The target was a (2Fe-2S) ferredoxin domain-containing protein from Zetaproteobacteria: MNNEAASDKQPSIEVCFGPECSDLGGRELAAELEAQGLKCIEGDCRDQCPNAPLVLVNNRMITDASVQKVLSRVNAE

The starting antibody Fv, numbered sequentially along each chain, was: VH: QVQLVQSGAEVKKPGSSVKVSCKASGGSFSSYAWSWVRQAPGQGLEYLGYIYLKLNLENYNEKFKGRVTITADKSTSTAYMELSSLRSEDTAVYYCARLTMLGVEDIDNEDVWGQGTMVTVSS VL: DVVMTQSPLSLPVTLGQPASISCRSSQSLLLSDGNTYLNWFQQRPGQSPRRLIYKVSNRDSGVPDRFSGSGSGTDFTLKISRVEAEDVGVYYCMQTYVASLTFGQGTKLEIK

This is the structural model for those sequences.
Amino acid sequence: MNNEAASDKQPSIEVCFGPECSDLGGRELAAELEAQGLKCIEGDCRDQCPNAPLVLVNNRMITDASVQKVLSRVNAE
Amino acid sequence: QVQLVQSGAEVKKPGSSVKVSCKASGGSFSSYAWSWVRQAPGQGLEYLGYIYLKLNLENYNEKFKGRVTITADKSTSTAYMELSSLRSEDTAVYYCARLTMLGVEDIDNEDVWGQGTMVTVSS
Amino acid sequence: DVVMTQSPLSLPVTLGQPASISCRSSQSLLLSDGNTYLNWFQQRPGQSPRRLIYKVSNRDSGVPDRFSGSGSGTDFTLKISRVEAEDVGVYYCMQTYVASLTFGQGTKLEIK
């Protein structure tokens, strides 16, 4: 049985935790998003690390991400 | 523009429950987080929780865990707060309000508060 | 929980004089976006609260410019440059840094 087929309503939120992106605040950003009640998954977006922090919302990238940019994207969904 | 109108005052006995309603007008109900805050006579403001339908999120103050349930009805643009197992200490004015940064801070939105609902718990 | 502590809790002030209210948080309210999520509310007697200041120092629309906010990290101040009779009420700081919102205890401003 697959429990996830029954209930998932939050957009997917993937935060880049690659070494370069983590040095630029990805882990801190994920913690801040989770403090707002959003669930995040770990990703690796190394090719874009000069533009970190990187977050994908439903697989669409946000560069120079912040809590407000992520929330704005999620609300636009 | 947005207005919040709450249900009328309630007098309750200890051990019972109360459900306060908050009807929103003049905006998209699902796009905002709707918070509940209470104020006992002569006391400060105390957060109870919120509901945010668009993100399917709820949050509750741990102090009230198990006694507070917040729900909403999108079709009537109405949020509800139910507090169970009432005690005399629950005597307070209960407010609904739009108070969070959950997607709301990026516009010219002012906070909005209901008029408050007095709930009196007396034995 | 993020604990918010205000002082003083009672503030008698002479009309036309300045007033200053302090708020301290148990942890930094700074997010990685560079913003600090500290707000100030006013509750006049018999009324619902209203927000005066958001993100430390930004006045809401319609709030007189005699109100100002400042601070950083964990220490914040609301100032009223010249107190007017309509300023009587209780003032609260409140954090939106995390979803479980918390208020300070309130500072009751009175005219002496």
């Amino acid at each position: 049985m697959n429990n996830e087929a029954a209930s998932d309503k939050q957009p997917s939120i993937e935060v880049c935790f690659g070494p370069e992106c983590s040095d630029l605040g990805g882990r801190e950003l994920a913690a801040e998003l989770e403090a707002q009640g959003l669930k995040c998954i770990e990703g690796d977006c190394r090719d874009q690390c000069p533009n970190a922090p990187l977050v994908l919302v439903n697989n669409r990238m946000i560069t120079d991400a912040s809590v407000q940019k992520v929330l704005s994207r999620v609300n636009a969904e | 523009q947005v207005q919040l109108v709450q249900s009328g005052a309630e007098v309750k006995k200890p051990g019972s429950s109360v459900k306060v309603s908050c009807k929103a007008s003049g905006g998209s109900f699902s796009s905002y987080a709707w918070s509940w805050v209470r104020q006992a006579p002569g006391q400060g403001l105390e957060y109870l929780g919120y509901i945010y339908l668009k993100l399917n999120l709820e949050n509750y103050n741990e102090k009230f865990k198990g006694r507070v349930t917040i729900t909403a009805d999108k079709s009537t643009s109405t949020a509800y707060m139910e507090l169970s197992s009432l005690r005399s200490e629950d005597t307070a004015v209960y407010y609904c309000a739009r108070l969070t940064m959950l997607g709301v801070e990026d516009i010219d939105n002012e906070d909005v508060w209901g008029q408050g609902t007095m709930v009196t718990v007396s034995s | 929980d993020v604990v918010m502590t205000q002082s003083p809790l009672s503030l008698p002030v002479t009309l036309g004089q300045p007033a200053s209210i302090s708020c301290r948080s148990s942890q930094s309210l700074l997010l990685s976006d560079g913003n600090t999520y500290l707000n100030w509310f006013q509750q006049r007697p018999g009324q619902s609260p209203r927000r005066l200041i958001y993100k430390v120092s930004n006045r809401d629309s319609g709030v007189p410019d005699r109100f100002s906010g400042s601070g950083s990290g964990t220490d914040f101040t609301l100032k009223i440059s010249r107190v007017e009779a309509e300023d009587v009420g209780v003032y609260y700081c409140m954090q939106t840094y995390v979803a479980s919102l918390t208020f300070g205890q309130g500072t009751k401003l009175e005219i002496k």

Every structure and every effect on binding described here was predicted by computation rather than measured.

## Candidate 1: CDR-H3

VH L102→S and G103→Y placed a small polar residue beside a new aromatic one. The starting design had no reliable pose on the target, so what its residues touched was unknown. Predicted binding was reduced, and the candidate's own pose was too uncertain to show why.

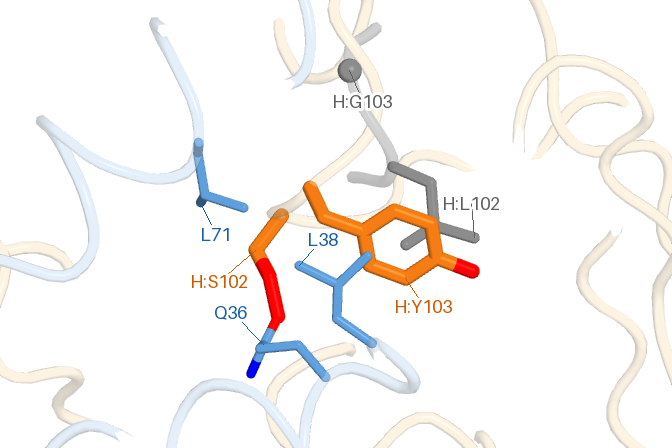
VH G103→Y and L102→S (old side chains gray, new orange) with target Q36, L38 and L71 (blue), the old binder overlaid on the new pose. Throughout, dashed lines are the polar contacts of just the one model drawn; some don't hold up in repeat predictions, and the text doesn't count them.

## Candidate 2: CDR-H2 and CDR-H3

VH Y52→A removed an aromatic ring from one loop, and VH L102→F added one to another. The pair was predicted to impair binding. No dependable contacts emerged, and the effects of the two substitutions could not be separated.

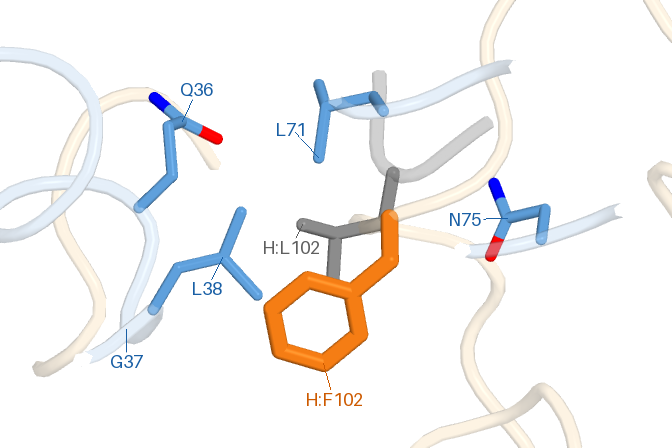
VH L102→F with target Q36, L38, L71 and N75.

## Candidate 3: CDR-H3, CDR-L1 and CDR-L3

VH L102→K and VL S32→R added positive charge, while VL A99→P restricted the backbone and removed its amide hydrogen. Predicted binding was weaker than for the starting design, with no settled pose to explain it.

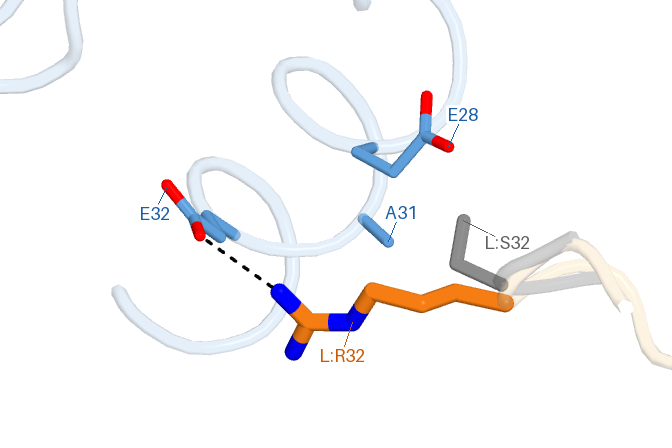
VL S32→R with target E28, A31 and E32, the old binder overlaid on the new pose.

## Candidate 4: CDR-H2 and CDR-L1

VH N56→Y exchanged a small amide for a ring, and VL L31→K made a hydrophobic position charged. Together they were predicted to be deleterious. Where the Fv sat remained unclear, as did the cause.

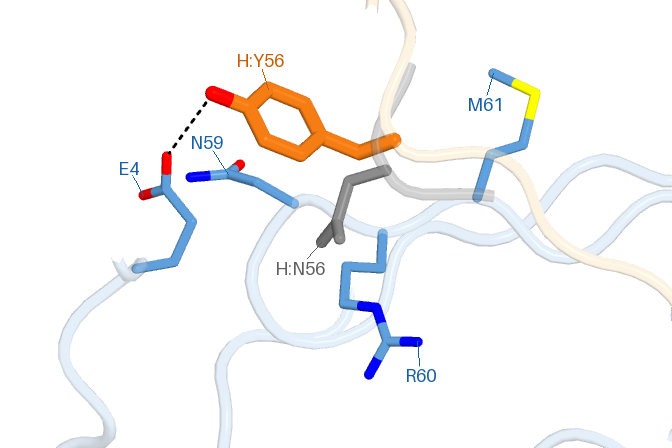
VH N56→Y, overlaid in the new pose, with target E4, N59, R60 and M61.

## Candidate 5: CDR-H2

VH K54→R kept a positive charge, and VH L55→T made its neighbor smaller and more polar. These substitutions were predicted to weaken binding. Lost hydrophobic surface may have mattered, but there were no trustworthy contacts to support that reading.

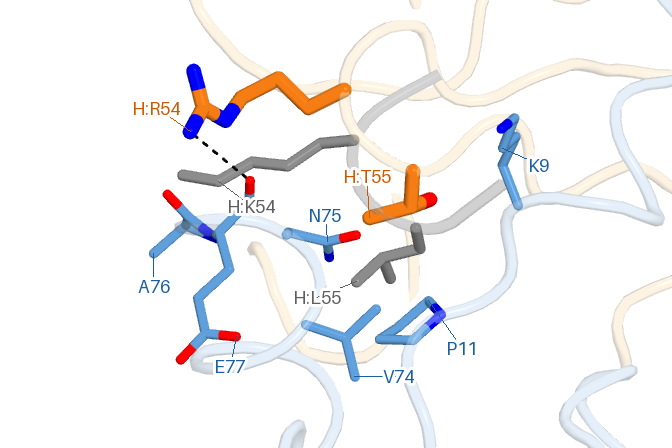
VH K54→R and L55→T, overlaid in the new pose, with target K9, P11, V74 and N75.

## Candidate 6: CDR-H2 and CDR-L1

VH L57→Y and VL S32→Y introduced tyrosines, while VL Y37→T took one away. Predicted binding was reduced. Redistributing the aromatic side chains gave no well-defined complex from which to draw a reason.

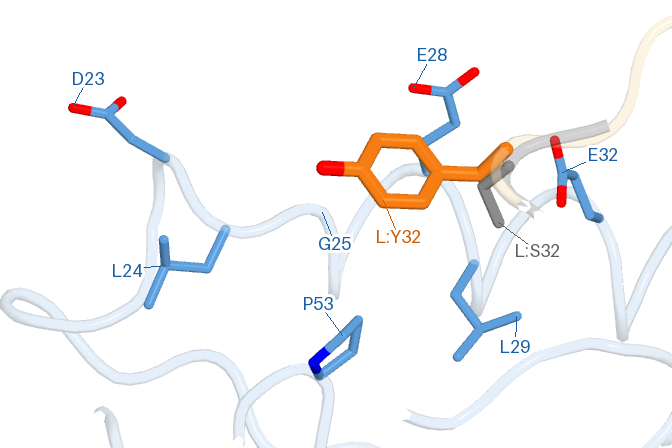
VL S32→Y with target D23, L24, E28, L29 and E32.

## Candidate 7: CDR-H2 and CDR-L1

VH L55→I and VL L31→I moved side-chain branching closer to the backbone, and VL D33→Y replaced an acid with an aromatic residue. The set was predicted to impair binding. With the pose unresolved, neither shape nor charge could be singled out.

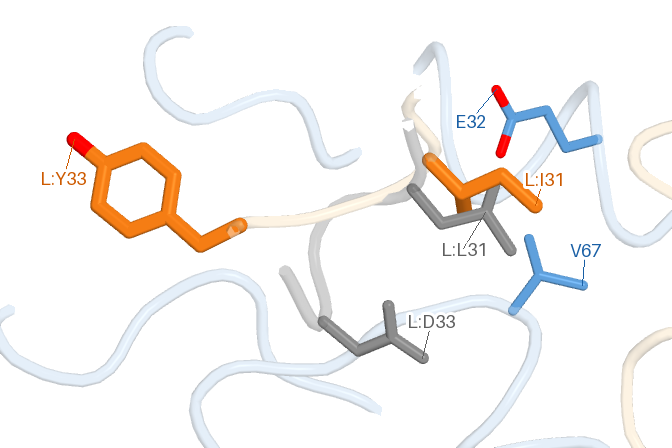
VL D33→Y and L31→I, overlaid in the new pose, with target E32 and V67.

## Candidate 8: CDR-H3

VH T100→P and L102→I introduced a proline and a β-branched residue, both of which limit the shapes a loop can take. Relative to the starting design, predicted binding was weaker. The Fv again lacked a reliable placement, leaving the result unexplained.

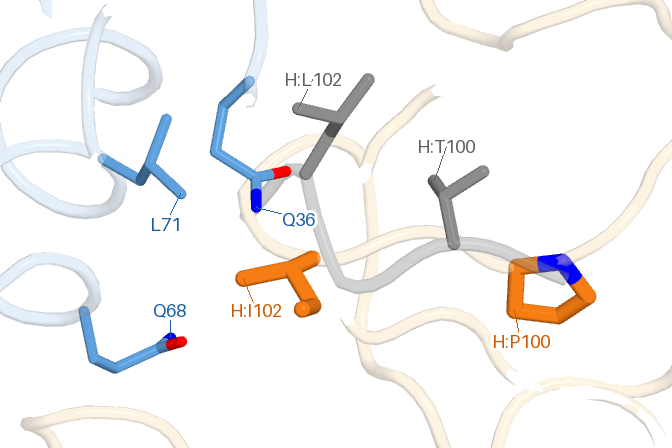
VH L102→I and T100→P with target Q36, Q68 and L71.

## Candidate 9: CDR-H2, CDR-H3 and CDR-L1

VH L57→Q, VH M101→Q and VL L31→T each turned a hydrophobic side chain into a polar one. This was predicted to be deleterious. Polar groups are costly to bury without partners, though the uncertain pose made that only a possible reason.

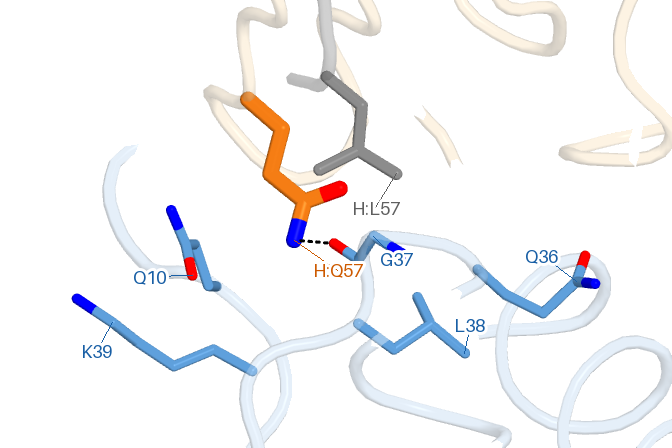
VH L57→Q with target Q10, Q36, G37, L38 and K39.

## Candidate 10: CDR-H2 and CDR-L3

VH Y50→T removed bulk from one chain, and VL A99→Y added it to the other. The combination was predicted to weaken binding. The modelled complex was too doubtful to reveal either a cavity or a clash.

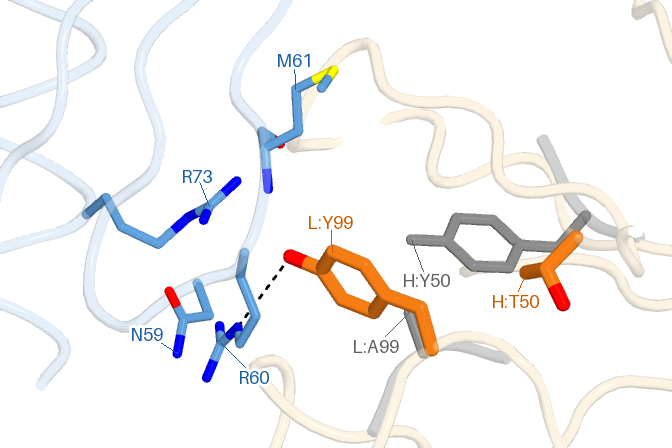
VL A99→Y and VH Y50→T, overlaid in the new pose, with target N59, R60, M61 and R73.

## Candidate 11: CDR-H3 and CDR-L3

VH L102→F and G103→R enlarged adjacent residues, and VL Y97→R added a further positive charge. Predicted binding was reduced. Although the target has many acidic residues, no credible pairing with the arginines emerged, and the cause stayed open.

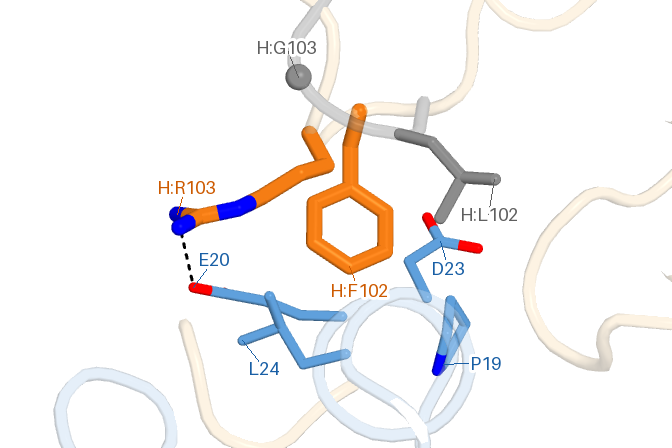
VH L102→F and G103→R, overlaid in the new pose, with target P19, E20, D23 and L24.

## Candidate 12: CDR-H2 and CDR-H3

VH Y52→L removed a ring and its hydroxyl, while VH L102→N and V104→N made CDR-H3 more polar. The substitutions were predicted to impair binding, with no firm contacts to account for it. The starting design remained the best design so far.

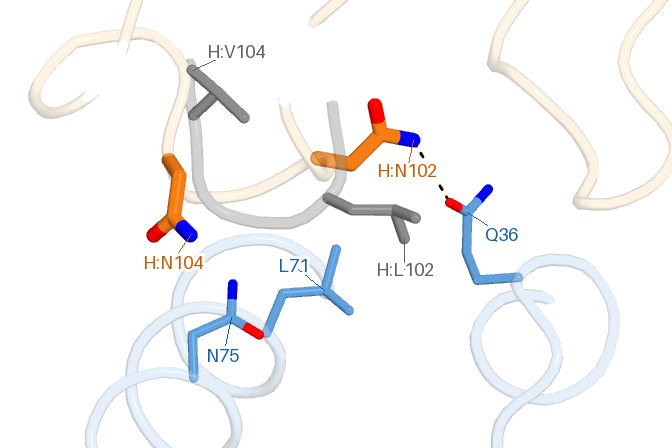
VH L102→N and V104→N with target Q36, L71 and N75.

## Candidate 13: CDR-H3 and CDR-L3

VH G103→L gave a flexible position a hydrophobic side chain, and VL V98→S replaced a hydrophobic one with a small hydroxyl-bearing one. Neither old residue had assignable contacts. Predicted binding was much stronger, and both substitutions were carried forward.

The Fv now had a defined pose. VH L103 rested against target Q36 and L38, and its backbone hydrogen-bonded to target N75. VL S98 formed a hydrogen bond with the backbone of target A35. Leucine plausibly supplied packing that glycine could not, while serine offered a polar partner that valine lacked. Neither was tried alone, so the gain belonged to the pair.

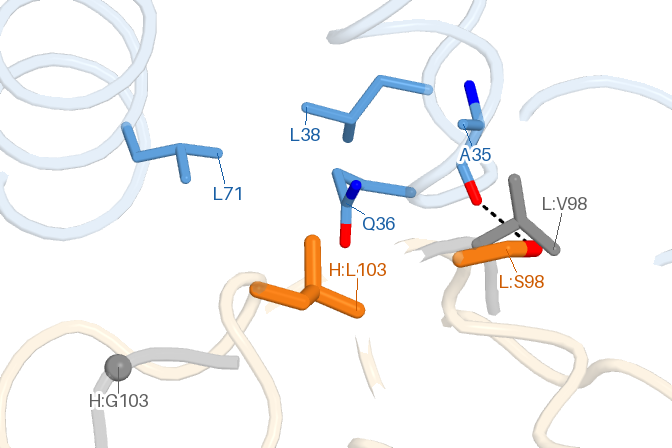
VH G103→L and VL V98→S, overlaid in the new pose, with target A35, Q36, L38 and L71.

## Candidate 14: CDR-H2 and CDR-L3

VH E58→R reversed the charge of a residue that only grazed target N2. VL Y97→P replaced a residue whose backbone hydrogen-bonded to target Q36. The pair was predicted to improve binding over candidate 13, making this the best design so far.

VH R58 made only glancing contact with target N2 and E4, and VL P97 kept the backbone bond. Elsewhere, VH L102 gained packing against target L71, VH D106 against target S72, and the VH L103 backbone bonded to target Q36. Hydrogen bonds from VL D33 to target Q68 and from VL S98 to target A35 were lost. Closer engagement of CDR-H3 may have outweighed those losses, and arginine may have suited the acidic target E4, but the substituted residues' own contacts explained little.

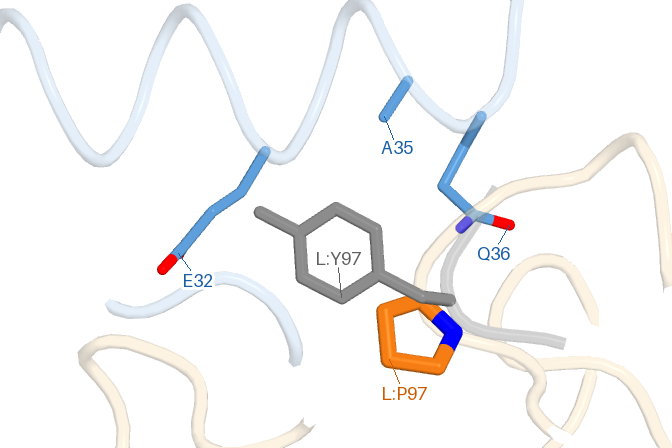
VL Y97→P with target E32, A35 and Q36.

## Candidate 15: CDR-H3 and CDR-L3

VH T100→P changed a residue with no consistent target contact, and VH L102→I changed one that lay against target Q36 and L71. VL P97→Y restored tyrosine where the backbone bonded to target Q36. The set was predicted to strengthen binding over candidate 14 and was kept.

The pose shifted. VH P100 still had no consistent contact, VH I102 packed only against target Q36, and VL Y97 retained the backbone bond. VH E105 gained packing against target L71, while VH D106 lost it at target S72. VH L103 traded its backbone bond to target Q36 for packing, and VH N56 exchanged packing against target K9 for a backbone bond to target Q10.

The same VH substitutions had been predicted to be deleterious in candidate 8. They may have shaped the loop usefully only once VH L103 and the other retained changes were present, or the restored tyrosine may have supplied the gain.

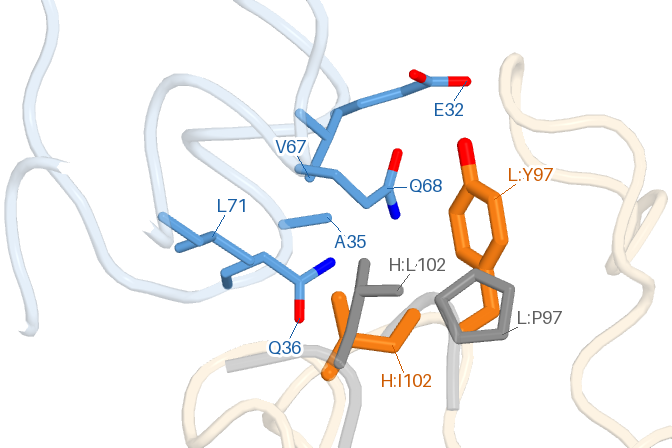
VH L102→I and VL P97→Y with target E32, A35, Q36, V67, Q68 and L71.

## The best design overall

Candidate 15 ranked highest: VH: QVQLVQSGAEVKKPGSSVKVSCKASGGSFSSYAWSWVRQAPGQGLEYLGYIYLKLNLRNYNEKFKGRVTITADKSTSTAYMELSSLRSEDTAVYYCARLPMILVEDIDNEDVWGQGTMVTVSS VL: DVVMTQSPLSLPVTLGQPASISCRSSQSLLLSDGNTYLNWFQQRPGQSPRRLIYKVSNRDSGVPDRFSGSGSGTDFTLKISRVEAEDVGVYYCMQTYSASLTFGQGTKLEIK

It differed from the start by VH E58→R, T100→P, L102→I and G103→L, and by VL V98→S. Its predicted binding was far stronger, and its interface was modelled with confidence.

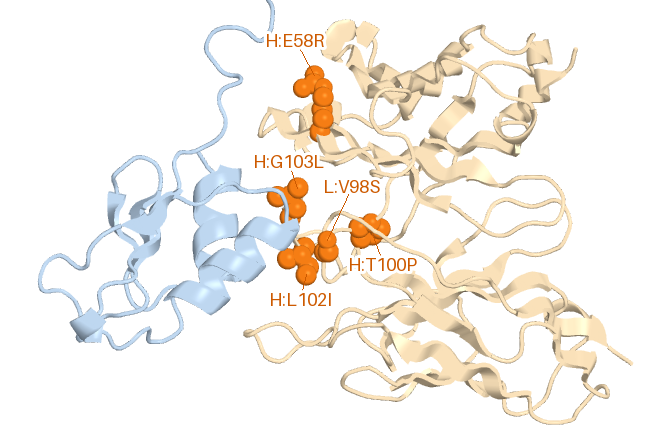
The final complex, with the target pale blue, the binder pale orange and side chains that differ from the start as orange spheres.

## What the predictions favored

The predictions favored a binder spanning the target's helical stretches at E32–Q36 and V67–N75, with CDR-H3 bridging them. Aliphatic side chains suited VH 102 and 103: both packed against target Q36, while VH L103 also reached target L38 and bonded through its backbone to target N75. VH E105 combined length with a polar tip, lying against target L71 and hydrogen-bonding to target N75 and the backbone of target S72.

CDR-H2 supplied hydrogen-bonding side chains, VH Y52 and K54, for target N75. Its leucines, VH L55 and L57, covered target V74 and Q10 respectively, and the VH N56 backbone also bonded to target Q10.

In CDR-L1, hydrophobic VL L31 met target E32 and V67, while polar VL S32 and D33 hydrogen-bonded to target E32 and Q68 respectively. Small residues suited VL 98 and 99, where serine's hydroxyl and alanine's backbone both engaged the backbone of target A35 in the final model. VL 97 bonded to target Q36 through its backbone as either tyrosine or proline.

The predictions disfavored combinations that put polar or aromatic residues at VH 102, put tyrosine or arginine at VH 103, or replaced VH Y52, L55 or L57 or VL L31, S32 or A99. All were grouped substitutions in a design without a reliable pose, so they are cautions rather than rules for single positions.